Biochemist: What is the target, and where is its site?

Structural biologist: It is MAB_4074c, a putative lipoprotein from Mycobacteroides abscessus. The site is a sheet rich in small and nonpolar residues, bordered by loops and a short helix. Every structure and outcome here comes from computational prediction, not measurement.

Biochemist: The target sequence is: CSNDKPAGAAQVSSGSNAEVKVDGKDLAGLDLKSVTCVKQGGNINVASAAINGQQGLGVVMTDEATPKVTSLGLVYDGAALAVSEGMGAKVGSADVKVDGKTYTITGEASGADVKNPMAGMITKPFTIKVSCG

The starting minibinder is: GNGGGLMSEKEYRRRLKIYRREVREYEKQMRKRMREADKLPKKERRRYKALNRMNFVIIQIILMLRYLKGSKKARRIARRLIRRLERIFRSN

Folding the sequences together gives this model.
């Protein structure tokens, strides 16, 4: 085993004070009170506790001083949006700022209108703020 | 007919090959994340696997739009992917 913490037990904490904005608008329907943060295998995973029918949030970022988002998915109000870095065709983009245990993730997510995906690809700016710990 | 505003059969097969290759690369990443999620406590394991699958389905929709929009089969593929997304939400 190497110097990242691949063998350590997962560290699970509550995500608190979570805020999610898309196109500058708060996403009031997403269950922000049940967000969790899991550090495991050199990654920080942020997830809503429930995908209650039509919505969900999942983020995977590296557990580094300046994290890099490797995967992000957000389904809310009929939009399905993603960021994916470092794989085949790049999808969206994101930057992470860390202040103590608070992560602010900003960028542009790409995806589709779930009710009419054939209308074409959409791209929306987003901000996710969460305190892990 | 050929050239009727939609892509030709030859162009569709070319784009389908690219689409499948890229889906395979993302699927490898998804499966790696599934294996990583197996190391989590049981409650967290289920949730993170569902979100990982959600992200993979969203990526497939994006790749379909990028490469296959304009084909006769695009709507059917989109409906299948949307139903898969709905299944993830329903079973979580």
């Amino acid at each position: 085993c190497s110097n990242d913490k691949p063998a350590g037990a997962a560290q699970v904490s509550s995500g608190s004070n979570a805020e999610v904005k898309v196109d500058g608008k708060d996403l009031a329907g997403l269950d922000l009170k049940s967000v969790t943060c899991v550090k495991q295998g050199g990654n920080i995973n942020v997830a809503s506790a429930a995908i209650n029918g039509q919505q969900g949030l999942g983020v995977v970022m590296t557990d580094e001083a300046t994290p890099k988002v490797t995967s992000l998915g957000l389904v809310y109000d009929g939009a399905a949006l993603a960021v994916s870095e470092g794989m085949g065709a790049k999808v969206g983009s994101a930057d992470v700022k860390v202040d103590g245990k608070t992560y602010t993730i900003t960028g542009e997510a790409s995806g589709a209108d779930v009710k009419n995906p054939m209308a074409g690809m959409i791209t929306k700016p987003f901000t996710i703020k969460v305190s892990c710990g | 007919g050929n050239g009727g505003g939609l892509m030709s059969e030859k162009e569709y097969r070319r784009r389908l090959k690219i689409y499948r290759r890229e889906v395979r690369e993302y699927e490898k990443q998804m499966r790696k994340r599934m294996r990583e999620a197996d190391k989590l406590p049981k409650k967290e394991r289920r949730r993170y696997k569902a979100l990982n699958r959600m992200n993979f389905v969203i990526i497939q929709i994006i790749l379909m739009l990028r490469y296959l929009k304009g084909s006769k089969k695009a709507r059917r593929i989109a409906r299948r992917l949307i139903r898969r997304l709905e299944r993830i939400f329903r079973s979580n």

What comes of mutating the binder from E to M at position 22, Y to M at 26 and F to I at 89?

Structural biologist: The design scores level with the start, which remains the current lead. Binder M26 lacks tyrosine's hydrogen bond to the target's A89 backbone, and I89 loses target I51 but keeps its other neighbours.

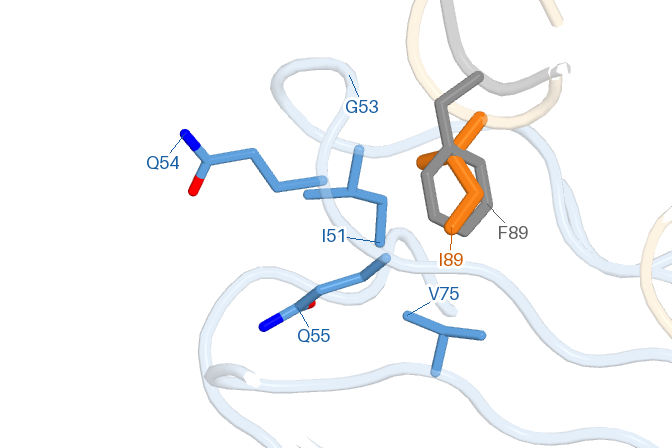
F to I at position 89 near target I51, Q54 and V75, with the old side chain gray, the new orange and the target blue. Here and below, any dashes link polar atoms that lie close in one sampled model; a bond that most other predictions lack is treated as absent in the text.

Biochemist: And Y to L at position 26, Q to V at 29 and Y to S at 48?

Structural biologist: Little changes, so the lead stays. Both tyrosines' hydrogen bonds disappear, but binder R33 gains others, perhaps compensating.

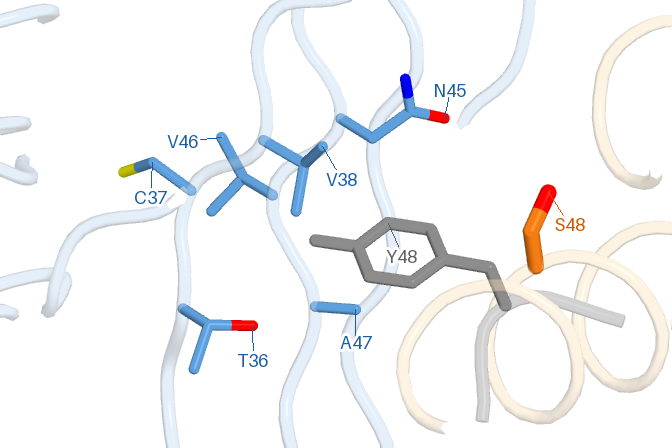
Y to S at position 48, near target T36, V38 and N45.

Biochemist: What about I to V at position 62, L to Y at 65 and F to L at 89?

Structural biologist: The modelled interface improves, making this the current lead. On helix 2, L65 touched only target M121; tyrosine adds A112, P117 and G120 and hydrogen-bonds to P117's backbone. That reach may help, though the smaller V62 and L89 could also contribute.

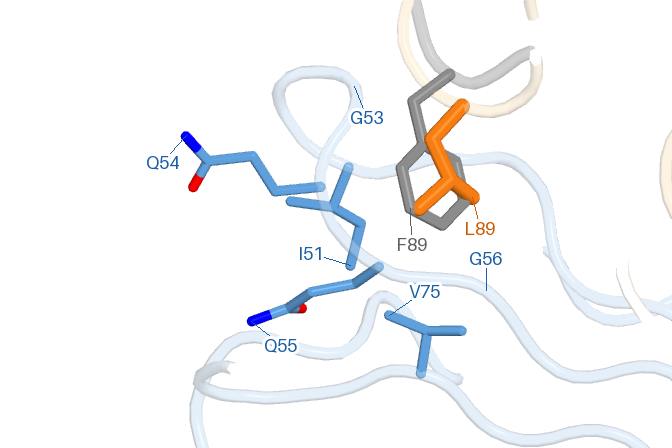
F to L at position 89, near target G53, Q54 and V75.

Biochemist: E to I at position 25, with A to R at 50?

Structural biologist: This scores below the lead and is dropped. Binder I25 contacts target M87 instead of G88, and R50 reaches target A50. Binder Y26 and Q29 lose M87, a possible cost.

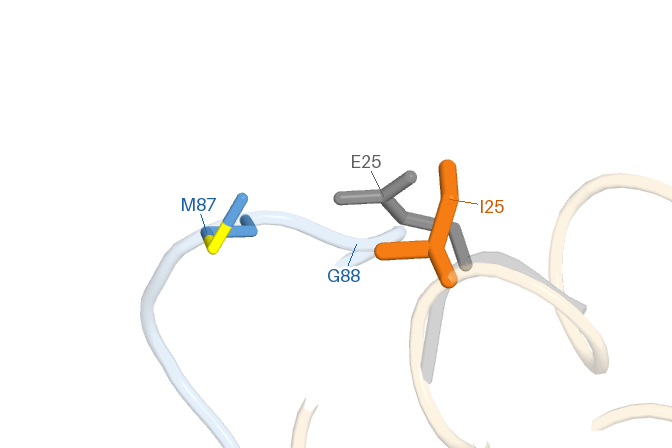
E to I at position 25, beside target M87 and G88.

Biochemist: Y to S at position 48 and I to V at 58?

Structural biologist: The result is about even, and neither is kept. Serine gives up hydrogen bonds to the target's T36 and N45 backbones, while valine still rests against target A80 and A82.

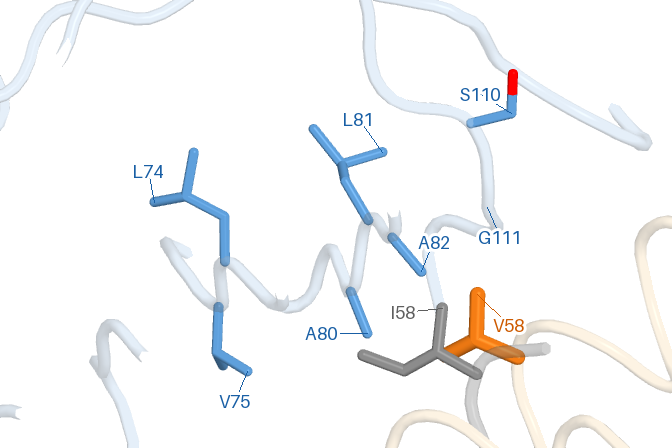
I to V at position 58, near target A80, L81 and A82.

Biochemist: How about R to S at position 33 and L to I at 85?

Structural biologist: The modelled interface deteriorates, so the lead stands. From helix 1, R33 reached target V60 and M87 and hydrogen-bonded to T70; serine seems too short for that. Either residue at 85 touches target V75.

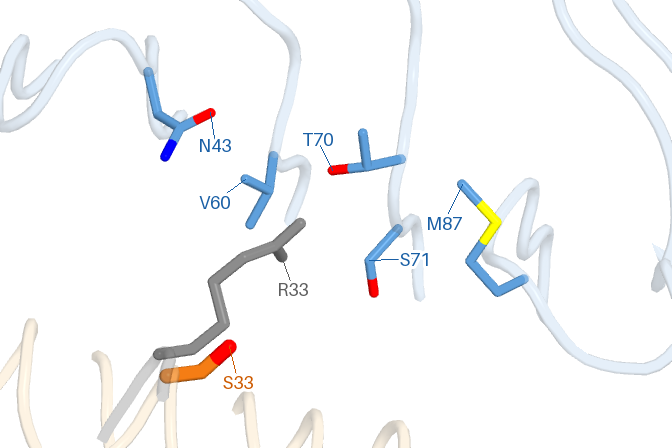
R to S at position 33, near target V60, T70 and M87.

Biochemist: Q to I at position 29, L to V at 63 and R to W at 75?

Structural biologist: They make no real difference and are left behind. Binder W75 adds target P117 alongside M118, while V63 loses target A89.

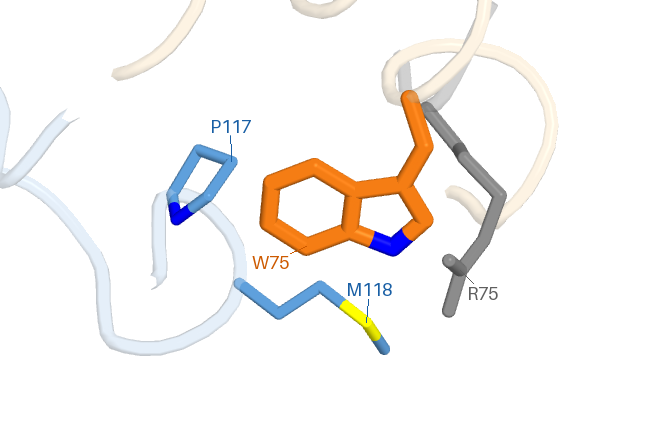
R to W at position 75, beside target P117 and M118.

Biochemist: E to K at position 25, Q to E at 29 and A to Y at 74?

Structural biologist: This roughly matches the lead without replacing it. Binder K25 and E29 both lie against target M87, and Y74 meets target M118 more fully, without evident benefit.

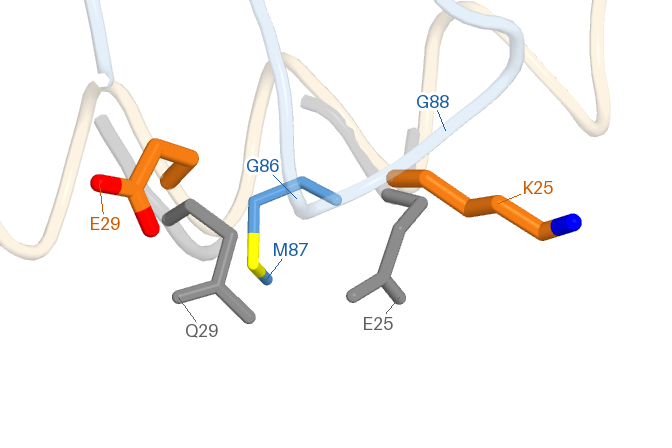
E to K at position 25 and Q to E at 29, near target M87 and G88.

Biochemist: What of Y to F at position 26, M to I at 54 and Y to L at 65?

Structural biologist: The modelled interface holds steady, as does the lead. Binder I54 trades methionine's sheet contacts for target I51, and L65 retains only target M121, so Y65 appears dispensable in this combination.

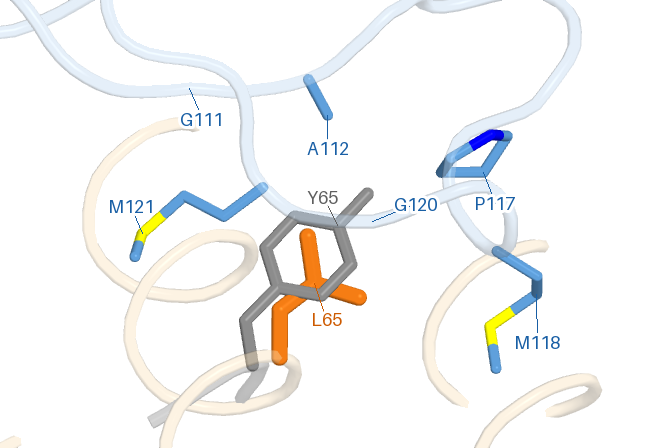
Y to L at position 65, near target P117 and M121.

Biochemist: And E to Y at position 36 with Y to F at 65?

Structural biologist: That scores far below the lead and is discarded. Binder Y36 gains hydrogen bonds to target Q40 and G41; F65 keeps its packing but loses the bond to target P117. Leucine lacked that bond too, so these contacts don't explain the large drop.

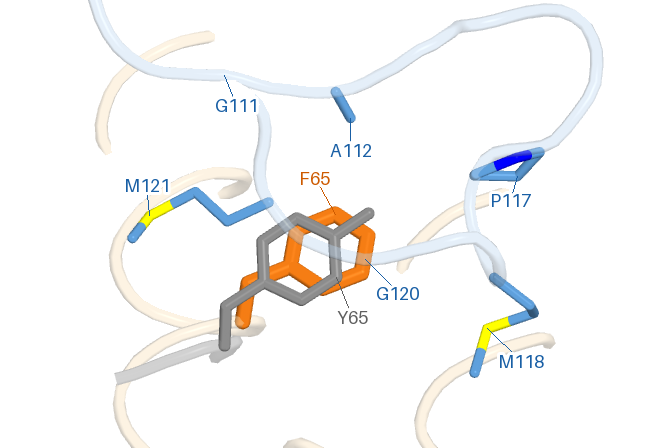
Y to F at position 65, near target A112, P117 and M121.

Biochemist: E to I at position 25 and Y to I at 48?

Structural biologist: The modelled interface improves slightly, and both mutations enter the lead. Binder I25 spans target M87 and G88, while I48 fits against target V38 and N45 without hydrogen bonds. Compact nonpolar packing may suffice there.

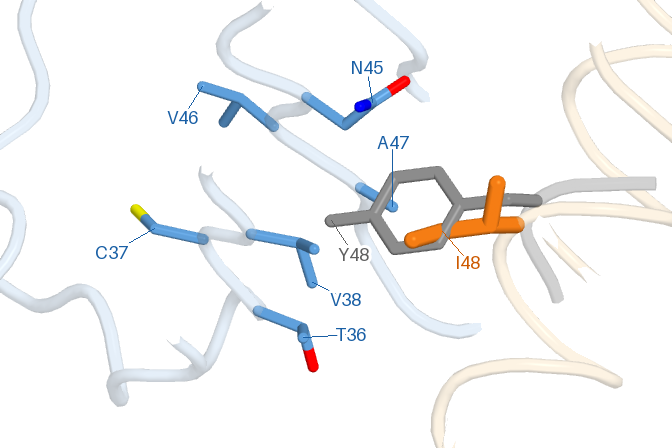
Y to I at position 48, near target V38 and N45.

Biochemist: Y to F at position 26, V to Q at 62 and L to F at 89?

Structural biologist: The modelled interface deteriorates sharply, so none is kept. The binder shifts, F26 lacks tyrosine's hydrogen bonds, and polar Q62 sits against the target's nonpolar V91 and M121. That mismatch is a plausible cause, but it isn't isolated.

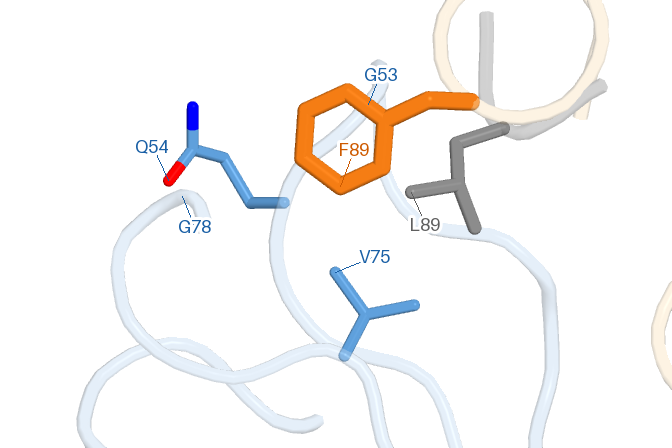
L to F at position 89 near target G53, Q54 and V75, with the old binder overlaid on the new pose.

Biochemist: E to P at position 44, A to R at 50 and L to A at 51?

Structural biologist: This scores above the lead and replaces it. Binder R50 hydrogen-bonds to the target's S48 and Q55 backbones, A51 only grazes the sheet that leucine covered, and P44 keeps target V12. Arginine made no such bonds in its earlier, poorer design, so a smaller neighbour may let it settle.

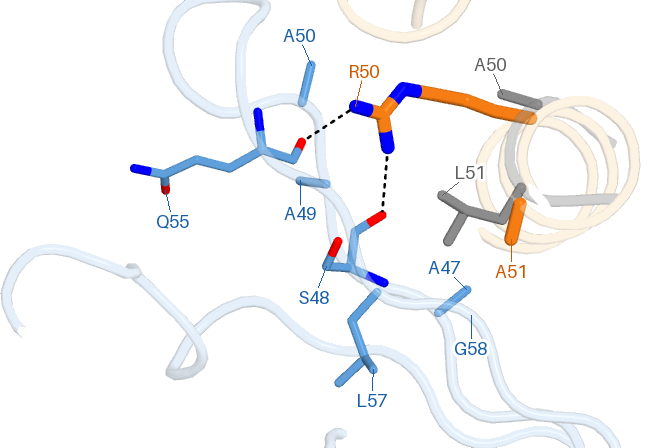
L to A at position 51 and A to R at 50, near target S48, Q55 and L57.

Biochemist: M to H at position 54, N to L at 55 and R to W at 75?

Structural biologist: The design falls below the lead and is set aside. Histidine loses methionine's packing around target G56 and V75, and leucine cannot make asparagine's bonds to the target's G58 and G73 backbones. Either loss could matter; W75 still touches target M118.

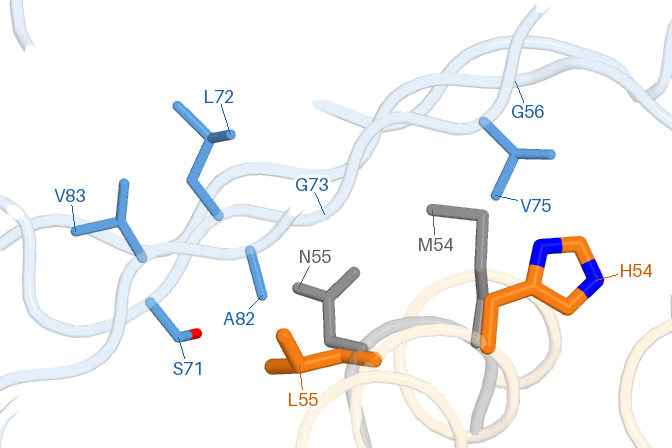
N to L at position 55 and M to H at 54, near target G56, G73 and V75.

Biochemist: Q to Y at position 29 and P to L at 44?

Structural biologist: It is a near tie, leaving the lead in place. Binder Y29 gains a hydrogen bond to target T70 as R33 loses its own, possibly an even trade.

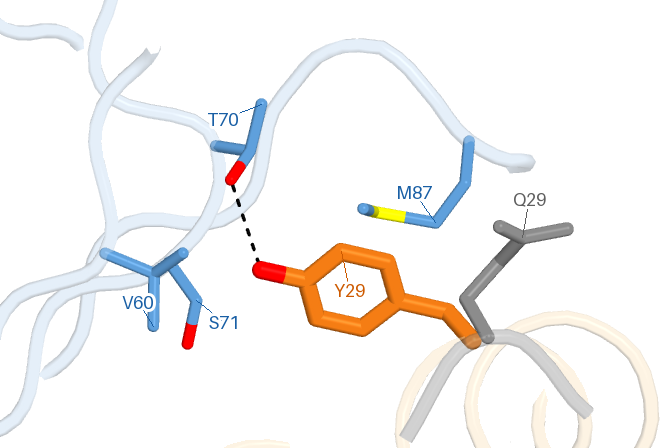
Q to Y at position 29, near target T70, S71 and M87.

Biochemist: E to D at position 22, Y to K at 26 and R to K at 31?

Structural biologist: Again the design scores alongside the lead, which stays. Binder D22 scarcely reaches target A89, but K26 hydrogen-bonds to that loop's backbone. Position 31 makes no lasting contact either way.

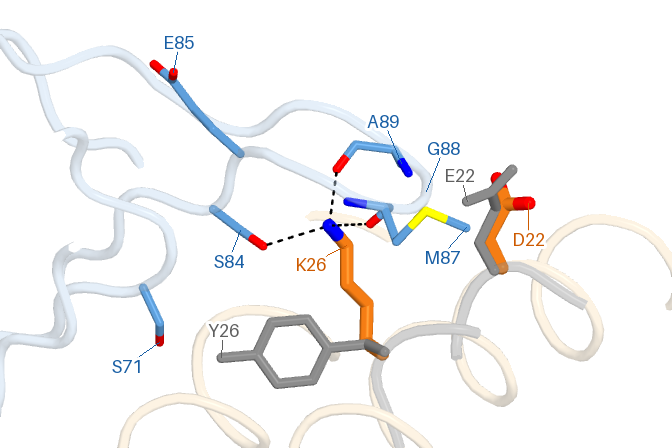
Y to K at position 26 and E to D at 22, near target S84, M87 and A89.

Biochemist: R to W at position 33 and N to Y at 55?

Structural biologist: The modelled interface is no better or worse, and neither is adopted. Tryptophan preserves packing against target V60 and M87, while tyrosine finds replacement hydrogen bonds at target V83 and S84.

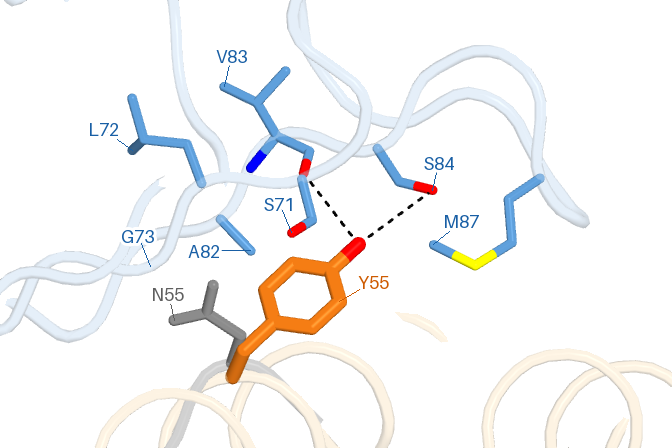
N to Y at position 55, near target S71, V83 and S84.

Biochemist: Which design ranks highest overall?

Structural biologist: The current lead, carrying I25, P44, I48, R50, A51, V62, Y65 and L89. It scores far above the start, with a confidently predicted interface.

Its sequence is: GNGGGLMSEKEYRRRLKIYRREVRIYEKQMRKRMREADKLPKKPRRRIKRANRMNFVIIQIVLMYRYLKGSKKARRIARRLIRRLERILRSN

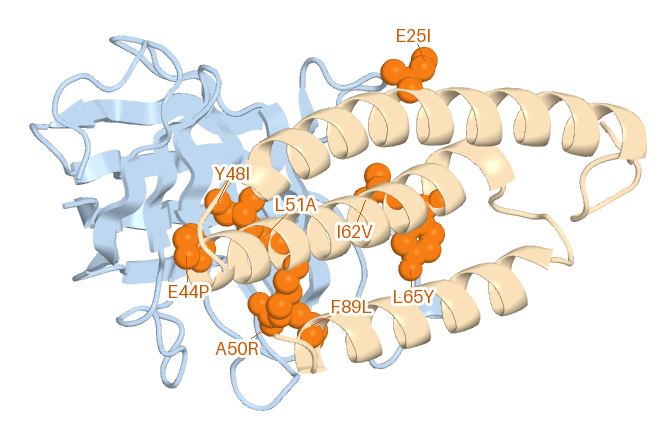
The final complex, with the target pale blue, the binder pale orange and side chains differing from the start as orange spheres.

Biochemist: What does this target want from a binder?

Structural biologist: The mutations came in groups, so individual roles are inferred. The predictions favor nonpolar side chains at binder 54, 58 and 62, over target V75, A82 and V91, and a hydrogen-bonding residue at 55. They also favor arginine at 50 together with a small 51 and proline or leucine at 44.

At the edges, they favor a long or large residue at binder 33 reaching target V60 and M87, tyrosine at 65 beside target P117, though leucine can serve, and aliphatic residues at 48 and 89. Binder 26 and 29 tolerate variety. They disfavor the combinations containing serine at 33, glutamine at 62, histidine at 54 with leucine at 55, or tyrosine at 36 with phenylalanine at 65.